Side chains at the interface of a nanobody and a YlxR family protein

The target is a YlxR family protein from the Terrabacteria group, with this sequence: MAPRTGPERTCVGCRTSGSKLDLIRIVRTPHGEVRVDATGRAPGRGAYVHADRACATAAIAHGSLARSLRVGLRAEEAARLGNEIEREIERDVRR

Its binding site is mostly helical and rich in small side chains. One stretch runs from Arg53 to His62 and another from Ala75 to Glu86, with Cys14, Arg15, Thr16, His50 and Asp52 on neighboring strands and loops.

The binder is a nanobody, and the starting design is: QVQLVETGGGLVQPGGSLRLSCTASGFTLSDNEMRWVRQAPGKGLEWLSGIIGGKGYTTYADSVKGRFTISRDNAKNTLYLQMNSLQPDDTAVYFCAAIPFSDNWENIEAWAQEYWGQGTQVTVSS

A model of the two together, with the target as the first chain:
């Protein structure tokens, strides 16, 4: 029997693949706002990062998140996004 | 104060093996991004491998995949690079690097600096 495969996405922080269930979707909305998409269905260009502080830090600090979303992130926006990701990491730890 | 110290370099015959070590102080290595980079004579920096996060996600450059293995020992706060099947064009100074995270997300691009060790020489020669 072939191994089960599910939808996979690449984390822009560490550049490895994971299940969408282990990843946080970051979206650039049609209005140009960059934020966490907790639903996975928000309209806009998306990128993924592992629910891991180091992956989030790398994605922001190395600029790979901004490049993947085709957007510039000002310092204020990056800080707000980092805090949103922290909140999602805390939520993901709960069962 | 962040410090990274590489050891384990030396002279080795083609086809040989070496294990490099990088001991970190001033931060906990296991929750951060760590990487190995090398610089061959007359060339620029070449990223080789990285390990990131608590789960230890690893990546490798195509040039070393299958020959080099990144790992870490959290109890010793030490990063390793096991290098097998070494060839003369692996001759380089090898560096470990890290970006220790602060819990303050403000100005991360401005002050989230990459720290480097001083490097360790690896020479592959018959």
């Amino acid at each position: 029997m072939a191994p089960r495969t599910g939808p996979e996405r690449t984390c822009v922080g560490c550049r490895t693949s994971g299940s969408k269930l282990d990843l946080i979707r970051i979206v650039r909305t049609p209005h140009g706002e960059v934020r966490v998409d907790a639903t996975g269905r928000a309209p806009g260009r998306g990128a993924y990062v592992h629910a891991d502080r180091a992956c989030a830090t790398a994605a922001i600090a190395h600029g790979s998140l901004a490049r993947s979303l085709r957007v510039g992130l000002r310092a204020e926006e990056a800080a707000r996004l980092g805090n949103e990701i922290e909140r999602e990491i805390e939520r993901d730890v709960r069962r | 104060q962040v410090q990274l110290v590489e050891t384990g370099g030396g002279l080795v015959q083609p086809g040989g093996s070496l294990r490099l070590s990088c001991t970190a102080s001033g931060f906990t290595l296991s929750d951060n991004e760590m990487r190995w980079v090398r610089q061959a004579p007359g060339k620029g920096l070449e990223w080789l491998s990285g390990i990131i996060g608590g789960k230890g996600y690893t990546t490798y450059a195509d040039s070393v995949k299958g020959r080099f293995t990144i790992s870490r020992d959290n109890a010793k706060n030490t990063l390793y690079l096991q290098m097998n099947s070494l060839q003369p064009d692996d001759t380089a100074v090898y560096f470990c690097a890290a970006i220790p995270f602060s819990d303050n997300w403000e100005n991360i691009e401005a002050w989230a600096q990459e720290y480097w060790g001083q490097g360790t020489q690896v020479t592959v020669s018959s």

Residues are numbered sequentially along each chain, without an antibody numbering scheme. Every structure and binding outcome here is a computed prediction, and none is measured.

At the start, Glu33 and Arg35 of the binder's CDR1 hydrogen-bond to target His62. In CDR2, Ile52 and Tyr57 lie against target Cys14 and Cys55. CDR3 lays Ile99, Phe101, Trp105 and Ile108 across the target's helices.

We begin with Asp31Asn, Arg35Ile, Tyr57Trp and Ile108Gln together. Binder Asp31 grazes target Ala54, Arg35 bonds to target His62, Tyr57 rests on target Cys14, His50 and Cys55, and Ile108 on target Thr57, Ile60 and Ala61. Binding-wise, the variant is predicted to be greatly impaired, so the start remains the running best. No reliable bound arrangement emerges, and the loss cannot be assigned to any one substitution.

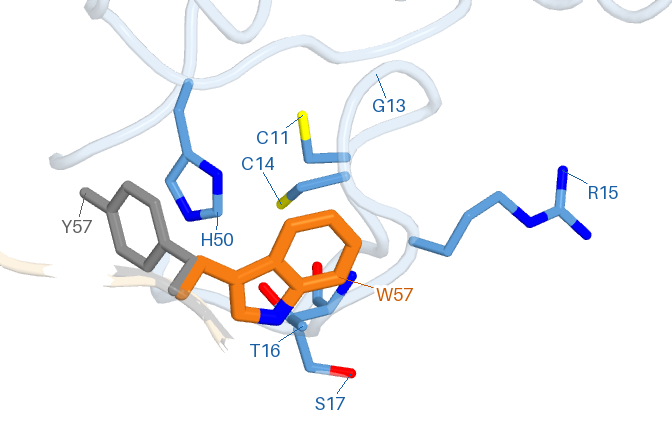
Tyr57Trp is overlaid on the earlier pose near target Cys14, Thr16 and His50, with the old side chain gray, the new one orange and target residues blue. Each close-up shows one of several predicted models, with close polar atoms joined by dashes; the discussion ignores those that don't recur across predictions.

The next step is Pro100Val, at a CDR3 position with no lasting target contact. Predicted recognition of the target improves over the running best, and the substitution is carried forward. Valine makes no steady contact either, but binder Phe101 trades target Arg53 for Ala54 and Ala58, and binder Ile108 gains target Ala75. Removing proline's backbone constraint may let the loop settle differently.

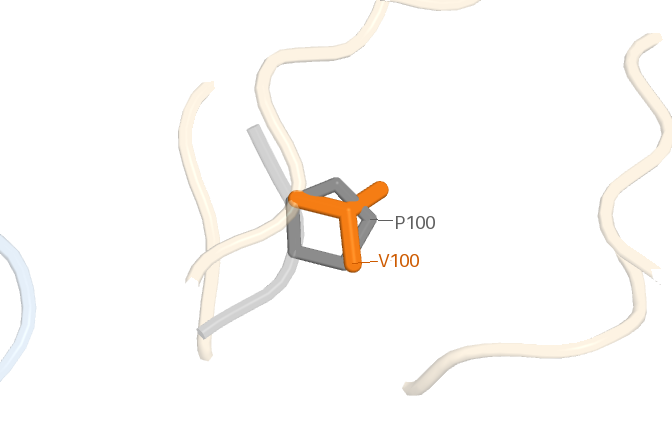
Pro100Val is shown with no target residue near enough to draw.

Gly53His adds a ring in CDR2, where glycine lightly brushes target Asp52 and Ala54. It makes predicted binding much weaker and is dropped. The variant has no dependable placement, perhaps because this position lacks room for a side chain.

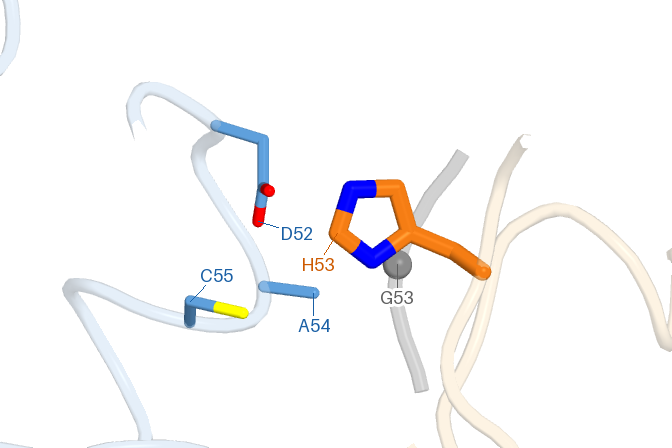
Gly53His is shown beside target Asp52, Ala54 and Cys55.

Trp105Asp replaces a CDR3 indole that now spans target Arg53, Thr57, Ala79, Gly82 and Asn83. In binding terms, the modelled variant is severely impaired, and tryptophan stays. No convincing complex forms. A short, charged side chain probably cannot cover the surface that the indole covers across both helices.

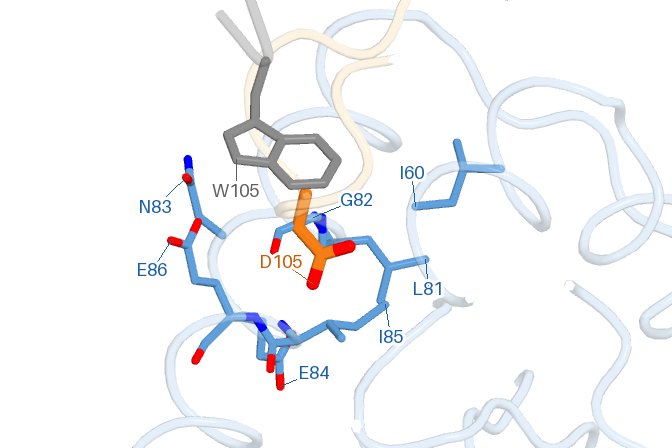
Trp105Asp is overlaid on the earlier pose near target Ile60, Gly82, Asn83 and Glu86.

Glu33Asn alters the CDR1 carboxylate that hydrogen-bonds to target His62. Computed recognition is far poorer than in the running best, so glutamate is retained. The variant's placement is uncertain, but asparagine is shorter and uncharged, and may be unable to keep that bond.

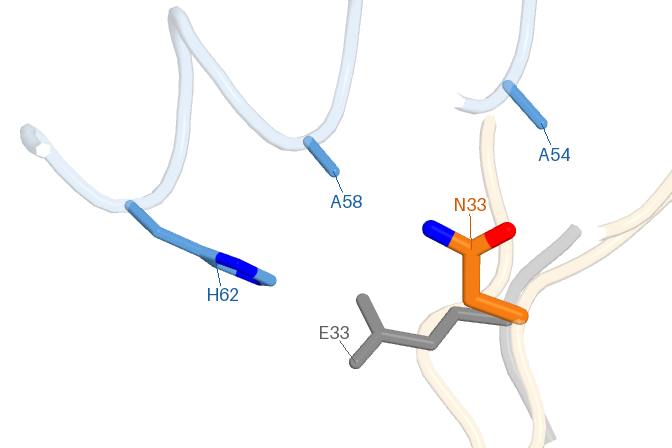
Glu33Asn is shown with target Ala54, Ala58 and His62.

Now take Arg35Lys, Gly54Leu, Phe101Thr and Trp105Phe together. In the running best, Arg35 only skims target His62, and the Gly54 backbone hydrogen-bonds to target Asp52. Binder Phe101 sits on target Ala54, Thr57 and Ala58, while Trp105 bridges the helices. The set makes predicted binding much weaker and is discarded. No trustworthy contacts can be read. Shrinking two aromatic side chains could cost much of the packing, though this step isolates neither.

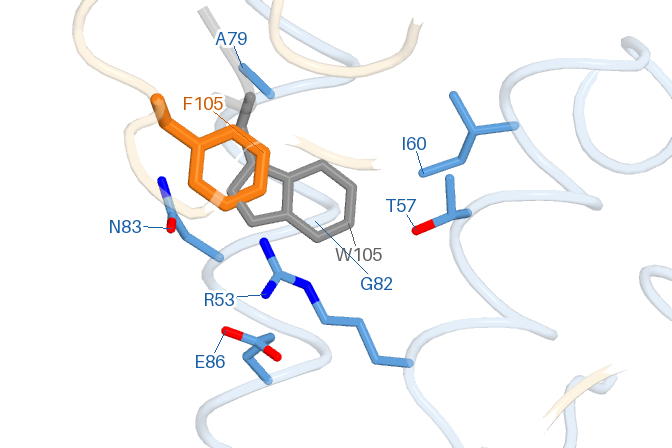
Trp105Phe is shown among target Arg53, Thr57, Ala79, Gly82 and Asn83.

Another step combines Gly53Ala, Tyr57His, Trp105Phe and Trp111Tyr. Binder Gly53 lies close to target Asp52 and Ala54, Tyr57 covers target Cys14, His50 and Cys55, and Trp105 spans the helices. Binder Trp111 leans on target Ile60, Ala61, Ala78 and Ala79. Binding-wise, this variant is expected to be greatly impaired, and it is set aside. It finds no well-defined position on the target. Each ring is replaced by another ring, so preserving aromatic character is evidently no guarantee, although the added methyl at position 53 could also be responsible.

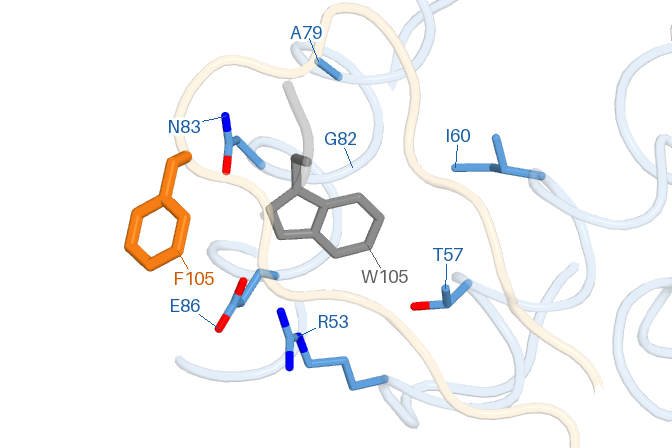
Trp105Phe is overlaid on the earlier pose beside target Thr57, Ile60, Ala79 and Asn83.

Next come Tyr57Thr, Asp103Tyr, Trp105Ile and Ile108Val. Binder Tyr57 and Trp105 have the contacts just described, Asp103 forms a salt bridge with target Arg53, and Ile108 meets target Ala75. Modelled recognition is far poorer than in the running best, which stands. There is no reliable complex to inspect. Three side chains shrink and a charge disappears, and their effects cannot be separated.

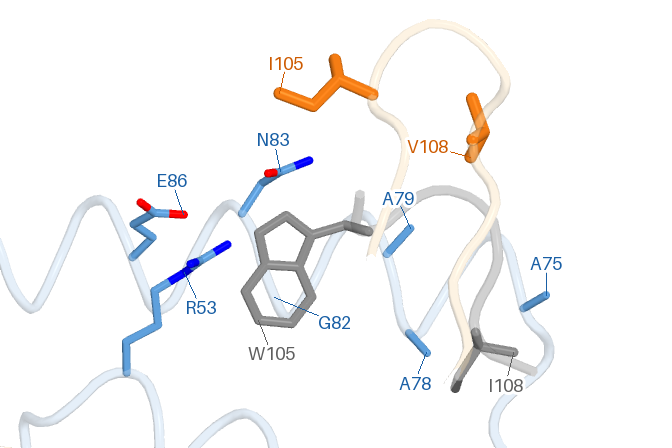
Trp105Ile and Ile108Val are overlaid on the earlier pose near target Ala75, Ala79, Gly82 and Asn83.

Ala112Gly removes a CDR3 methyl from a residue in glancing contact with target Ala61. It makes computed binding weaker and is not kept. Glycine has no persistent contact with the target. Either that small loss or a more flexible backbone might account for the result.

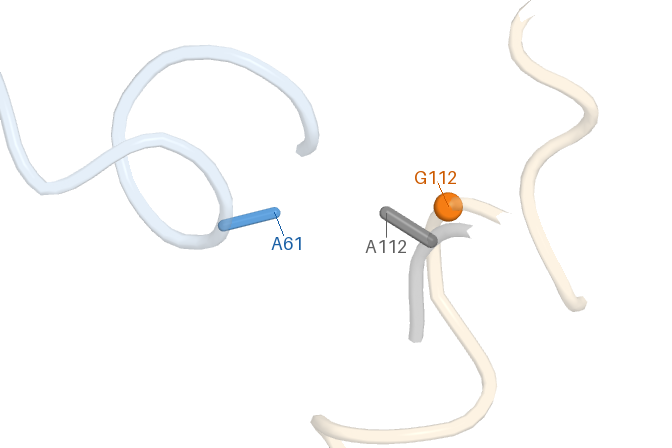
Ala112Gly is shown next to target Ala61.

Phe101Trp enlarges the CDR3 ring resting on target Ala54, Thr57 and Ala58. As for binding, the variant is predicted to be impaired, so phenylalanine stays. Tryptophan keeps target Thr57 and Ala58 but exchanges Ala54 for Ala61. The contact thus shifts along the helix, which suggests that the smaller ring fits this patch more closely.

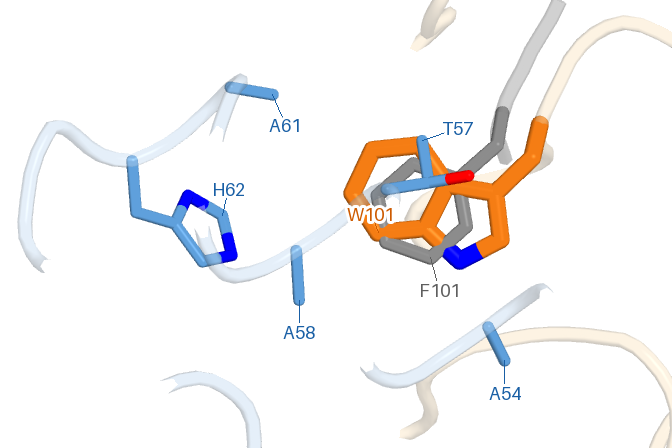
Phe101Trp is shown against target Ala54, Thr57, Ala58, Ala61 and His62.

Ser102Val changes a CDR3 residue that just reaches target Arg53. Predicted recognition falls far below that of the running best, and serine remains. The variant cannot be placed with confidence, and so faint a contact does not explain so large a loss. A branched side chain may disturb the loop's shape.

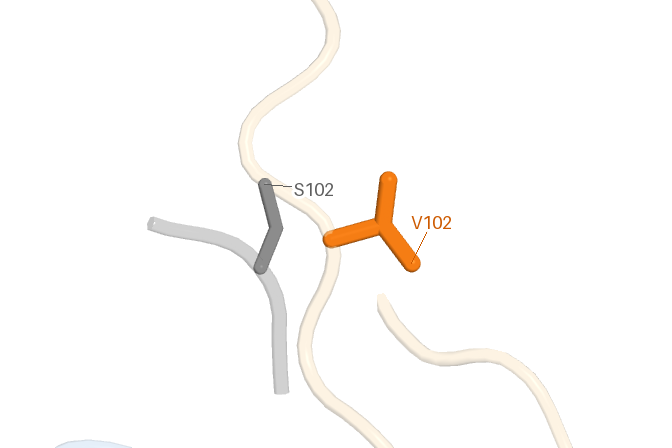
Ser102Val is overlaid on the earlier pose, with no target residue close enough to draw.

Trp111Leu puts a smaller, aliphatic side chain where the CDR3 indole touches target Ile60, Ala61, Ala78 and Ala79. It makes modelled binding stronger and joins Pro100Val in the running best. Leucine keeps target Ile60 and Ala61, gains Thr57, and gives up Ala78 and Ala79. It probably fits more snugly against one helix than the indole does across two.

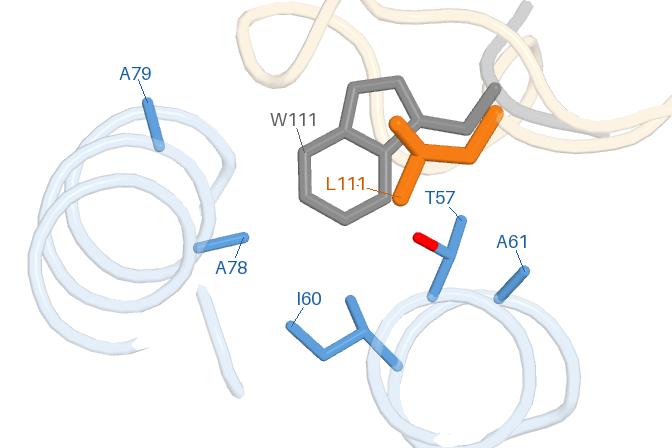
Trp111Leu is shown with target Thr57, Ile60, Ala61, Ala78 and Ala79.

On this background, Trp105Thr replaces an indole that lies on target Thr57, Ile60, Ala79 and Gly82 and hydrogen-bonds to target Glu86. Binding-wise, the variant is computed to be severely impaired, and it is dropped. No credible bound arrangement remains. Since neutral threonine fares badly, as aspartate does, losing the large ring is a likelier cause than charge alone.

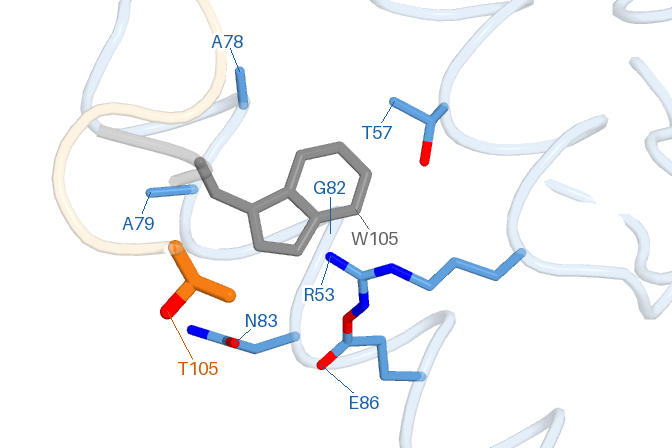
Trp105Thr is overlaid on the earlier pose near target Thr57, Ala79, Gly82 and Glu86.

Gly53Val places a branched hydrophobic group where the binder's glycine grazes target Asp52 and Ala54. Recognition is predicted to be far poorer than in the running best, so glycine stays. The complex is again poorly defined. Histidine and valine differ chemically but share this outcome, pointing to tight space or a backbone shape that favors glycine.

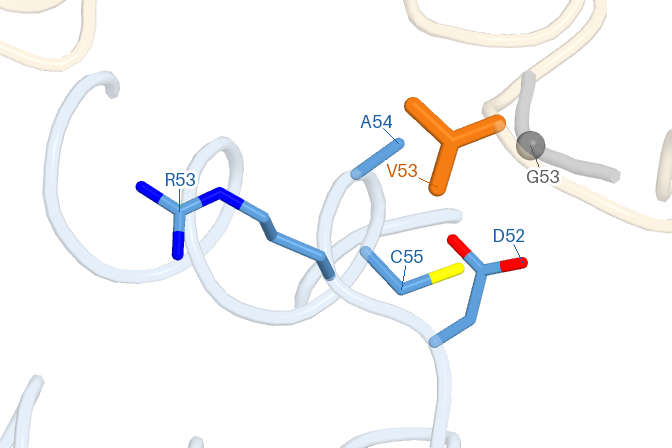
Gly53Val is overlaid on the earlier pose beside target Asp52, Arg53, Ala54 and Cys55.

Tyr57Lys exchanges the CDR2 ring on target Cys14, His50 and Cys55 for a flexible, charged chain. It makes expected binding weaker, and tyrosine is retained. Lysine still reaches target Cys14 and His50 but loses Cys55. Its methylene groups seem to replace only part of the ring's flat surface.

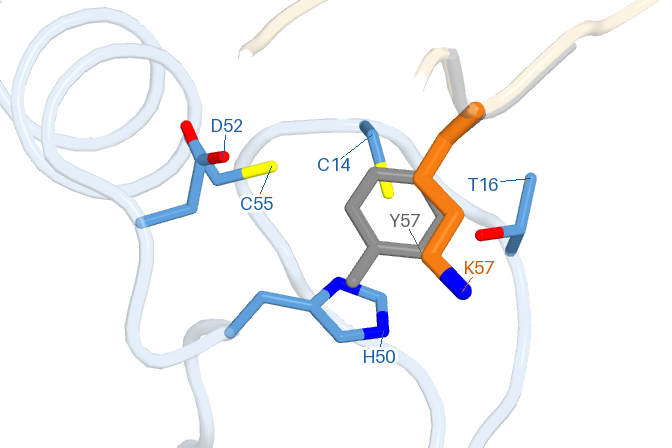
Tyr57Lys is shown with target Cys14, Thr16, His50, Asp52 and Cys55.

Now consider Ser30Lys, Gly54Lys, Asp103Gly and Ala110Asn. Binder Ser30 in CDR1 and Ala110 in CDR3 have no regular target partner. The Gly54 backbone bonds to target Asp52, and Asp103 by now only brushes target Arg53. In binding terms, the variant is predicted to be improved, and it becomes the running best. Binder Lys54 keeps the backbone bond, Gly103 still grazes target Arg53, and Lys30 and Asn110 make no lasting contact, so these contacts do not explain the gain. Positive charge near target Asp52 might help, but no single substitution can take the credit.

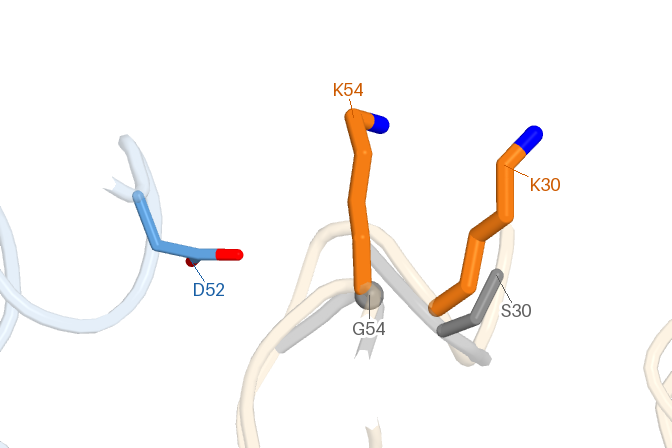
Gly54Lys and Ser30Lys are shown with target Asp52.

The best design of the series carries Ser30Lys, Gly54Lys, Pro100Val, Asp103Gly, Ala110Asn and Trp111Leu. It ranks far above the start in predicted binding, and its interface is modelled with confidence. Its sequence is: QVQLVETGGGLVQPGGSLRLSCTASGFTLKDNEMRWVRQAPGKGLEWLSGIIGKKGYTTYADSVKGRFTISRDNAKNTLYLQMNSLQPDDTAVYFCAAIVFSGNWENIENLAQEYWGQGTQVTVSS

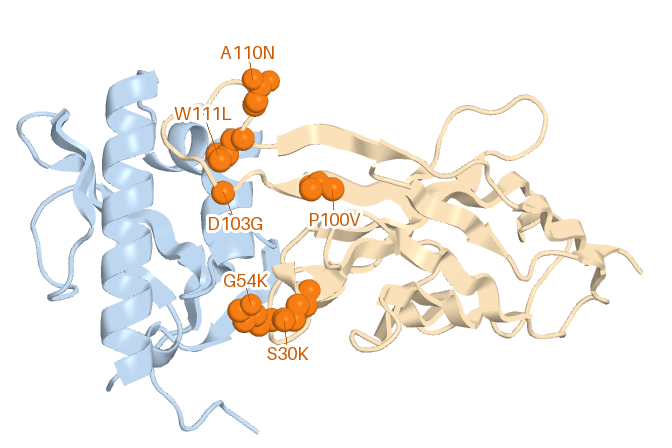
The whole final complex is shown with the target pale blue, the binder pale orange and side chains that differ from the start as orange spheres.

For this target, the predictions favor a CDR3 that covers the alanine-rich helices with hydrophobic side chains of well-matched size. Binder position 105 calls for tryptophan, which spans both helices and hydrogen-bonds to target Glu86. Larger is not always better, since phenylalanine is preferred to tryptophan at 101, over target Ala54, Thr57 and Ala58, and leucine is preferred to tryptophan at 111, beside target Thr57 and Ala61. Binder Ile108 adds packing against target Ala75 and Ala78, and Glu106 hydrogen-bonds to target Asn83.

Around that core, the favored design meets target His62 with a hydrogen bond from Glu33 and packing from Ile99. It covers target Cys14 and Cys55 with Ile52 and the ring of Tyr57, and holds target Asp52 through the backbone of binder position 54. The predictions argue against small replacements for binder Trp105, bulk at Gly53, a shorter neutral residue at Glu33 and lysine in place of Tyr57. They also call for care at binder positions with little direct contact, favoring valine over proline at 100, serine over valine at 102 and alanine over glycine at 112.